# Design review: a minibinder against HupF

The target is hydrogenase assembly protein HupF.

Target sequence: MCLGIPGRIVEIVDDSFDIAKVEVSGVKRNVSITLVRAEGIAPGDWVLVHVGFAMSKINEQEAMETQKALKLMGDPYTDELAMFHKSQIE

Starting binder sequence: HHFPPHNLSEKELKRMMFWINGYLKAAGMSLEAAEKRLERWISKVENRIKELESSPERGSPRVQQLIKDLKPLLQFLQASLSYVRYLKKKQQ

Predicted complex (target, then binder):
């Protein structure tokens, strides 16, 4: 739970290339799920995202708790959101 | 320089430390929990890089790009783990 932002899997964009579309605060971007393939990723699942990678699968309760904690942190959260909004993966 | 050597820039290091300290304080995550999370993430990245480097398709542009993207992530996680371990030793 340290270094990532919670995002929700919207769809699997390209299963053979480990790409899923993830939503964070209403913004959707492609994210690599290469590190969490074995954990069974499907639409509706929550993940922690860092620099374009889904780092771990988390449940909804953990996602909400992480979101609450990140809002208390201020600038580091804003920076991570900005990096997510600028990321582009095909 | 209070903890082991790392490959992060000063800006990256400062952000990493701010993230770690923020999670410990705001989310109530213990240093032990943070250490275990980072060890698991490092293992995932290391194993995936090994799989990709051993793949018959490792010469493809896509696999090479993925390896190139995973290596900086590994370095960042390793530095983060070193920092967490440094903090654990100071609190003992």
């Amino acid at each position: 739970m340290c270094l990532g932002i919670p995002g929700r899997i919207v769809e699997i964009v390209d299963d053979s290339f480990d790409i899923a579309k993830v939503e964070v605060s209403g913004v959707k971007r492609n994210v690599s799920i290469t590190l969490v393939r074995a954990e069974g990723i499907a639409p509706g699942d929550w993940v922690l995202v860092h620099v374009g990678f889904a780092m771990s699968k988390i449940n909804e309760q953990e996602a909400m708790e992480t979101q609450k904690a990140l809002k208390l942190m201020g600038d580091p959260y804003t920076d991570e959101l900005a990096m997510f909004h600028k990321s582009q993966i095909e | 320089h209070h903890f082991p050597p790392h490959n992060l820039s000063e800006k990256e290091l400062k952000r990493m430390m701010f993230w770690i300290n923020g999670y410990l304080k705001a989310a109530g995550m213990s240093l032990e929990a943070a250490e275990k999370r980072l060890e698991r993430w490092i293992s995932k990245v290391e194993n995936r890089i090994k799989e990709l480097e051993s793949s018959p398709e490792r010469g493809s542009p896509r696999v090479q790009q993925l390896i190139k993207d995973l290596k900086p992530l590994l370095q960042f996680l390793q530095a983060s783990l070193s920092y967490v371990r440094y903090l654990k030793k100071k609190q003992q």

All structures and binding outcomes described here are computed predictions, not measurements.

## The binder helices and their target partners

Step 1 combines W19Y and G22Y in binder helix 1 with D69I in helix 3. In the starting design, the first reference, W19 rests on target L3 and E80, G22 grazes target M73, and D69 lies against target F53. The set is predicted to destabilize the complex severely. The variant cannot be placed reliably on the target, and no single change can be blamed.

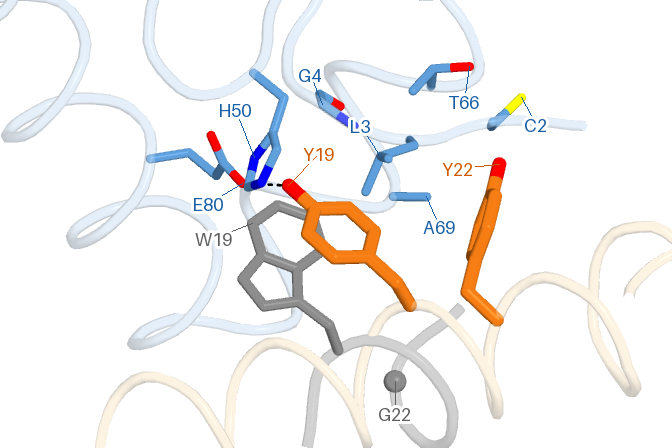
W19Y and G22Y near target C2, L3, G4 and E80, with old side chains in gray, new ones in orange and target residues in blue. Throughout, dashed lines are the polar contacts of just the one model drawn; a bond that most other predictions lack is treated as absent in the text.

Step 2 makes G22N alone, at the glycine beside target M73. Predicted affinity is higher, and this becomes the reference. The asparagine only brushes target M73 and P76, but nearby contacts rearrange: binder M16 reaches target C2, and binder Y23 trades its C2 contact for a hydrogen bond to the target L3 backbone. The benefit may come from how helix 1 settles.

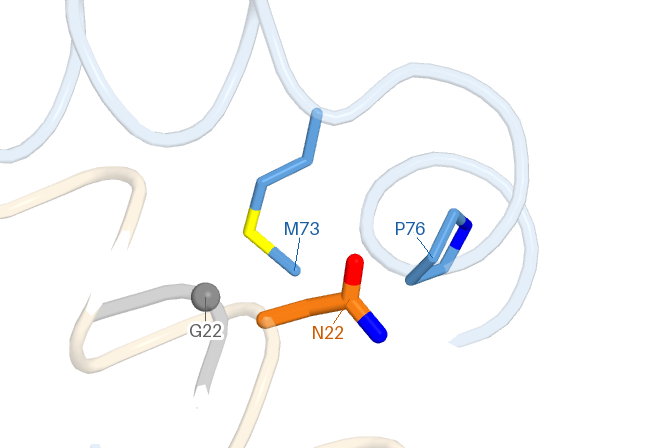
G22N beside target M73 and P76.

Step 3 brings together I20H in helix 1 and W41K and R48D in helix 2. Binder I20 touches target C2, while W41 covers target L3, L48 and M55 and hydrogen-bonds to S56. Binder R48 forms a salt bridge with target D18 and a hydrogen bond with T34. The variant is predicted to bind far more weakly and is dropped. No dependable pose emerges. Putting charge on a hydrophobic patch and facing D18 with another acid are both plausible causes.

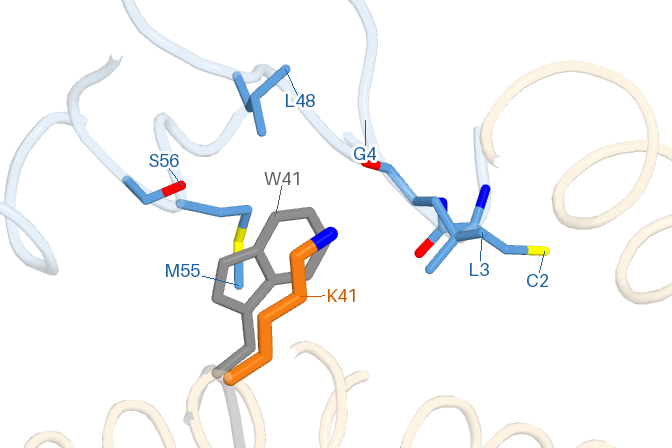
W41K, with the variant laid onto the earlier design's pose, among target L3, L48, M55 and S56.

Step 4 tries N22S, where the asparagine skims target M73 and P76. The change is computed to be unfavorable, so N22 stays. Serine makes the same faint contacts, which leaves the difference unexplained.

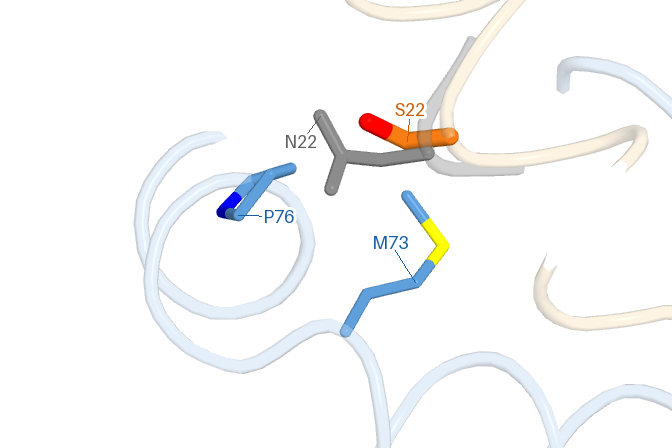
N22S next to target M73 and P76.

Step 5 pairs R48Y with L73K in helix 3. Binder R48 engages target D18, T34 and L35, though close to the like charge of target R37; binder L73 sits on target H50, F53 and M55. Predicted affinity is lower, and the reference holds. The tyrosine lies against T34 and L35 without the salt bridge or hydrogen bond, and the lysine touches target V51 and F53. Either the lost polar bonds or poorer hydrophobic cover could be responsible.

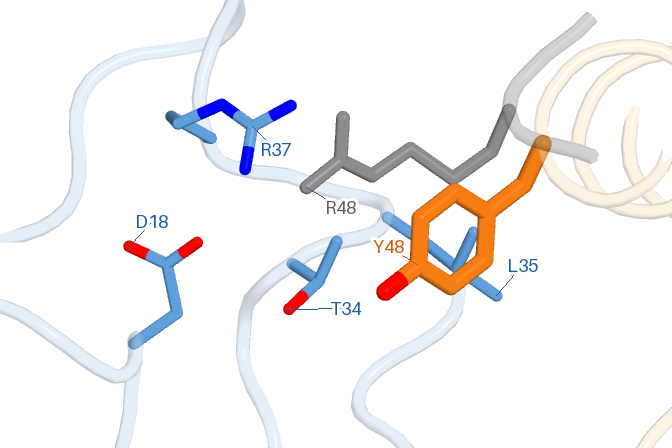
R48Y with target D18, T34, L35 and R37.

## Helix 1 and the target's N-terminus

Step 6 introduces Y23P. The binder tyrosine hydrogen-bonds to the backbone of target L3 and G4 and leans on both, as well as on target L70. The change is predicted to destabilize the complex and is not kept. Proline holds no lasting contact with the target. It cannot supply those hydrogen bonds and may also distort the helix.

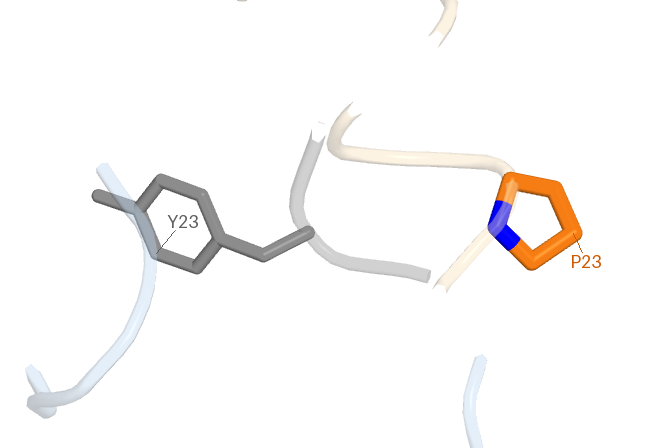
Y23P, with the old binder laid onto the new pose and no target residue near enough to draw.

Step 7 makes L24M at a binder leucine that touches target L3. Predicted affinity is essentially unchanged, and the reference keeps leucine. Methionine only grazes L3, suggesting some tolerance for looser packing here.

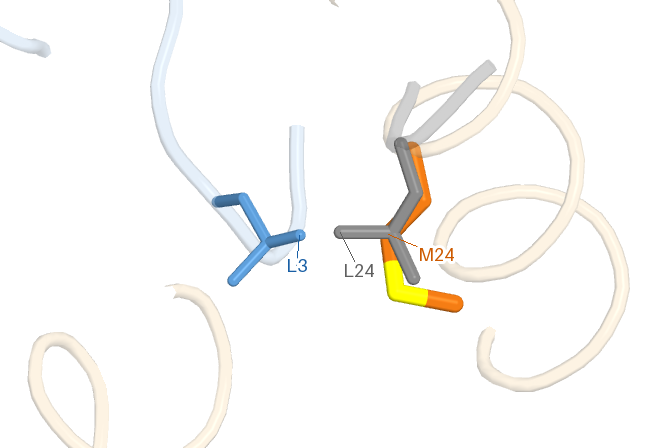
L24M beside target L3.

Step 8 changes the same leucine, L24A, together with L70F in helix 3, where binder L70 rests on target L35 and F53. The pair is computed to be strongly unfavorable and is discarded. Alanine loses target L3, phenylalanine meets target T34 and F53, and the binder shifts on the target. A cavity at one site or extra bulk at the other could drive that movement.

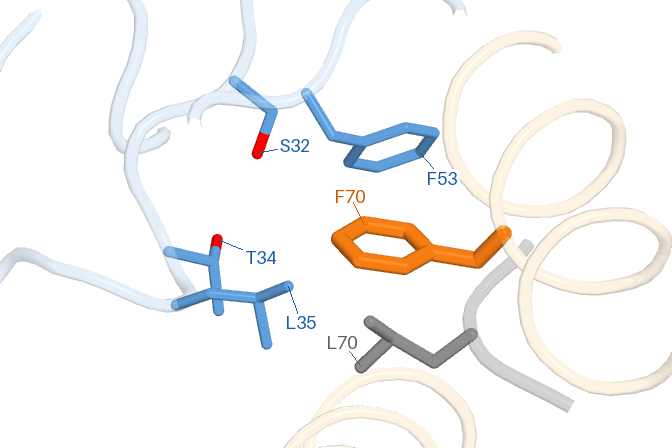
L70F among target S32, T34, L35 and F53.

Step 9 tests M16F, replacing a binder methionine that contacts target C2. The variant is predicted to bind more weakly, so M16 remains. Phenylalanine finds no steady partner, although binder R15 gains a salt bridge to target D79. The rigid ring may fit less readily than a flexible chain.

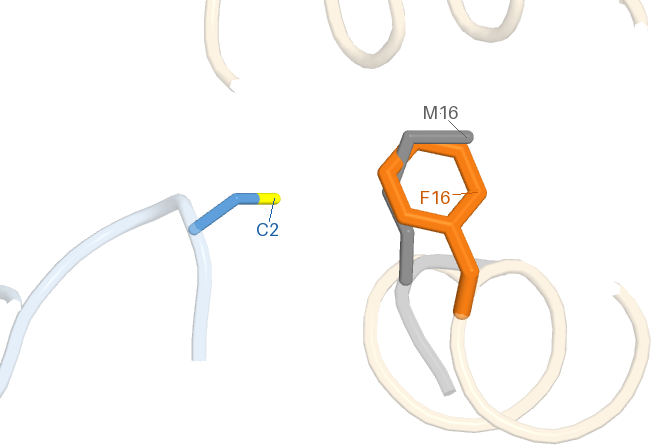
M16F near target C2.

Step 10 makes Y23L, replacing the tyrosine bonded to the target L3 and G4 backbone. Predicted affinity is lower, and the tyrosine is retained. Leucine settles against target M1, C2 and M73 instead. Hydrophobic contact alone apparently does not make up for the tyrosine's reach and hydroxyl group.

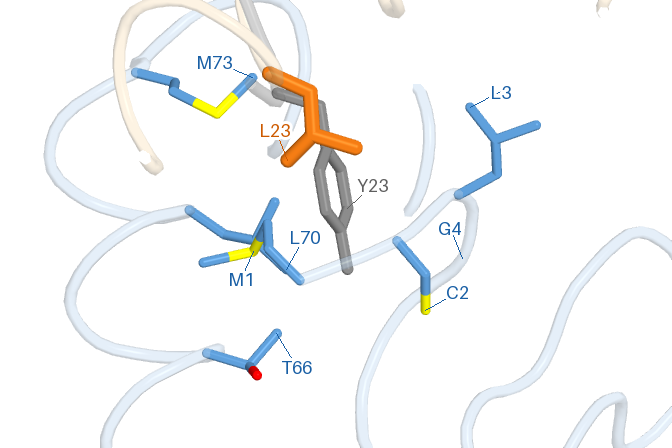
Y23L with target M1, C2, L3, G4, L70 and M73.

## Helix 3 and the surface around target H50

Step 11 combines A27L, L31V and S80E, one in each helix. Binder A27 lightly touches target A69, L31 has no steady target contact, and S80 just reaches target C2. The set is predicted to stabilize the complex, and all three changes enter the reference. Binder L27 now lies on target T66 and A69, while binder E80 contacts target C2 and hydrogen-bonds to H50. Both longer side chains plausibly close gaps, though their contributions are not separated.

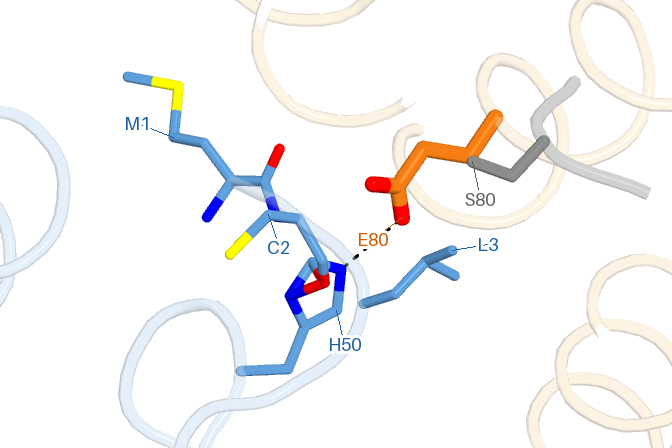
S80E with target M1, C2, L3 and H50.

Step 12 makes K89A near the end of helix 3, where the lysine has no persistent target partner. The change is computed to be neutral and is not carried forward. Alanine has no partner either, as expected of a position outside the interface.

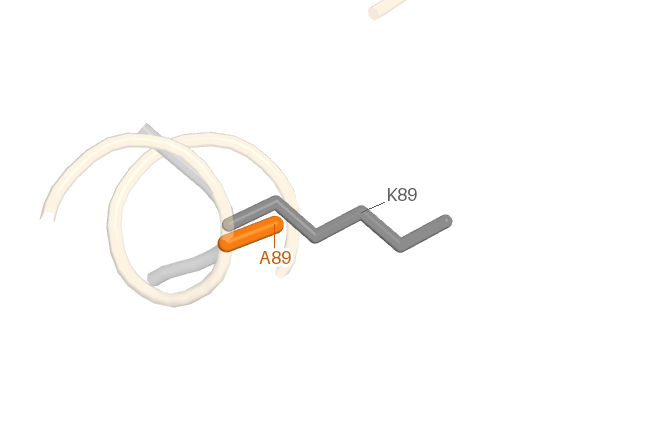
K89A, with no target residue close enough to show.

Step 13 pairs V45T in helix 2 with F76D in helix 3. Binder V45 touches target L35, and F76 lies across target M1, H50 and V51. The variant is predicted to bind more tightly and becomes the reference. Both new residues touch only lightly, threonine at target L35 and M55 and aspartate at target H50. Elsewhere, binder W19 gains a hydrogen bond to the target C2 backbone, and binder A34 and R37 close onto target L3. The gain may therefore be indirect, through better seating of the target's N-terminus.

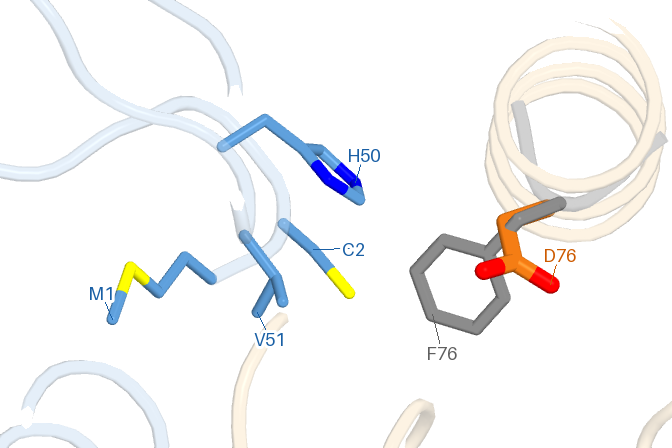
F76D with target M1, C2, H50 and V51.

## Around target L3 and G4

Step 14 tries Y23W, with the reference tyrosine still bonded to target L3 and G4 and resting on target L70. The change is computed to be unfavorable and is set aside. Tryptophan contacts target C2, L3 and L70 but makes neither hydrogen bond, and binder W19 loses its bond to C2. The larger ring probably cannot place a polar group where the hydroxyl sits.

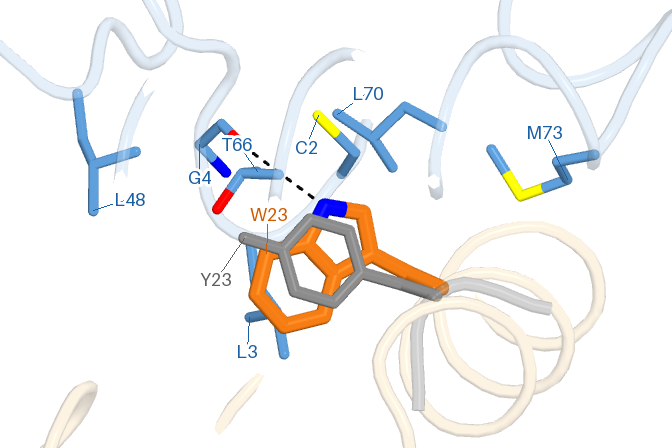
Y23W among target C2, L3, G4 and L70.

Step 15 puts a smaller ring at the same site with Y23H. Predicted affinity is lower, leaving the reference as it is. Histidine keeps contact with target L3 and L70 but lacks both backbone bonds. Although it can form hydrogen bonds, it is likely too short to make these.

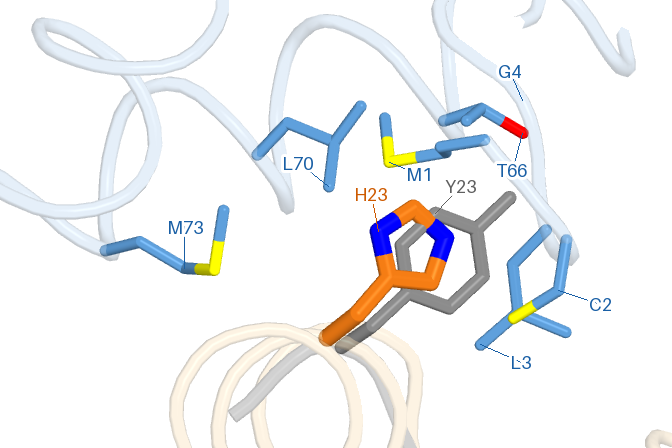
Y23H among target C2, L3, G4 and L70.

Step 16 replaces that tyrosine through Y23S and adds R15P in helix 1, where the arginine forms a salt bridge with target E80 and touches M83. The pair is predicted to destabilize the complex and is not adopted. Proline loses both contacts, and serine only skims target L3, L70 and M73. Lost polar bonds at either site, or helix strain from proline, could account for this.

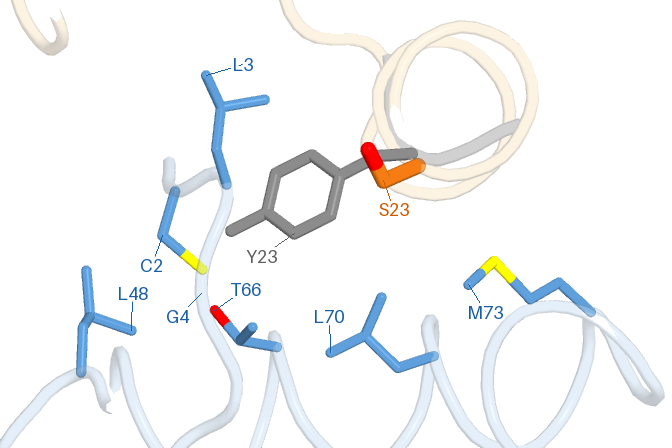
Y23S with target L3, G4, L70 and M73.

Step 17 combines R37L and T45Y in helix 2 with E80Y in helix 3. Binder R37 hydrogen-bonds to the target L3 backbone, T45 brushes target L35 and M55, and binder E80 bonds to target H50. The variant is predicted to bind far more weakly and is rejected. Leucine has no steady contact, binder Y45 presses on target L35 and M55, and binder Y80 meets target L3 rather than H50. Losing these hydrogen bonds while adding bulky rings is a likely cause, but no change is isolated.

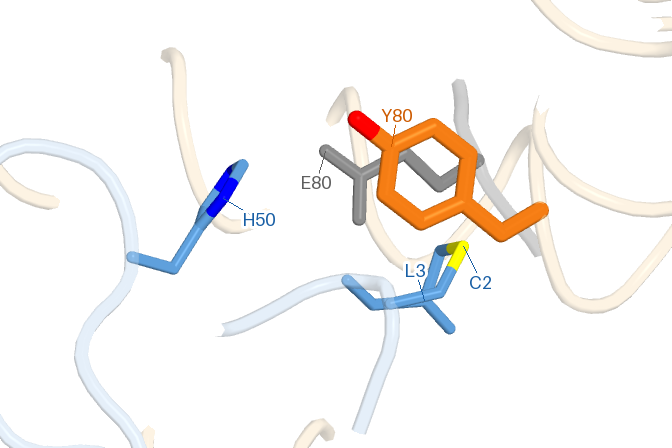
E80Y with target C2, L3 and H50.

## The whole interface

The best design is the reference from step 13, carrying G22N, A27L, L31V, V45T, F76D and S80E. Its predicted affinity is far higher than that of the start, and its interface is modelled with confidence.

Final binder sequence: HHFPPHNLSEKELKRMMFWINNYLKALGMSVEAAEKRLERWISKTENRIKELESSPERGSPRVQQLIKDLKPLLQDLQAELSYVRYLKKKQQ

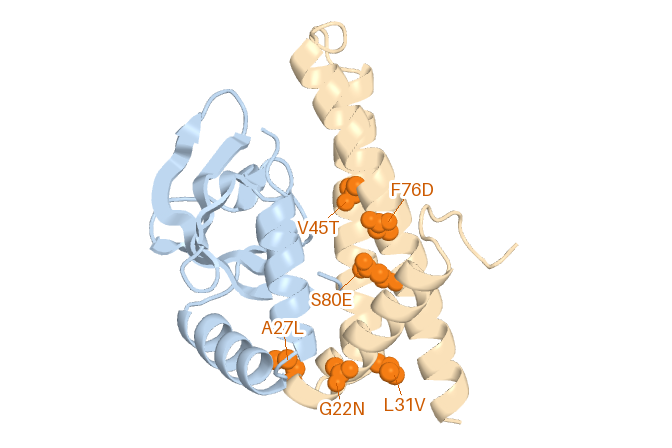
The final complex, with the target in pale blue, the binder in pale orange and side chains that differ from the start as orange spheres.

The predictions favor a binder that surrounds target C2, L3 and G4 with hydrophobic side chains while hydrogen-bonding to their backbone. Tyrosine at binder position 23 has the clearest support, since proline, leucine, tryptophan and histidine each lower predicted affinity on their own. Single changes also favor asparagine over glycine or serine at 22, and methionine over phenylalanine at 16. Binder W19, R37 and W41 complete this site, although they are changed only in combinations.

Elsewhere the evidence comes from grouped changes. It favors leucines at binder positions 70 and 73 against target L35, F53 and M55, leucine at 27 against target T66 and A69, and glutamate at 80 for target H50. Arginines at binder positions 15 and 48 complement target E80 and D18, and the small polar pair T45 and D76 is preferred to the original hydrophobic residues.

The predictions argue against proline in the contacting stretch of helix 1, lysine in place of binder W41 or L73, and aromatic bulk at binder positions 45, 70 and 80. Apart from Y23P, these warnings rest on variants with several changes.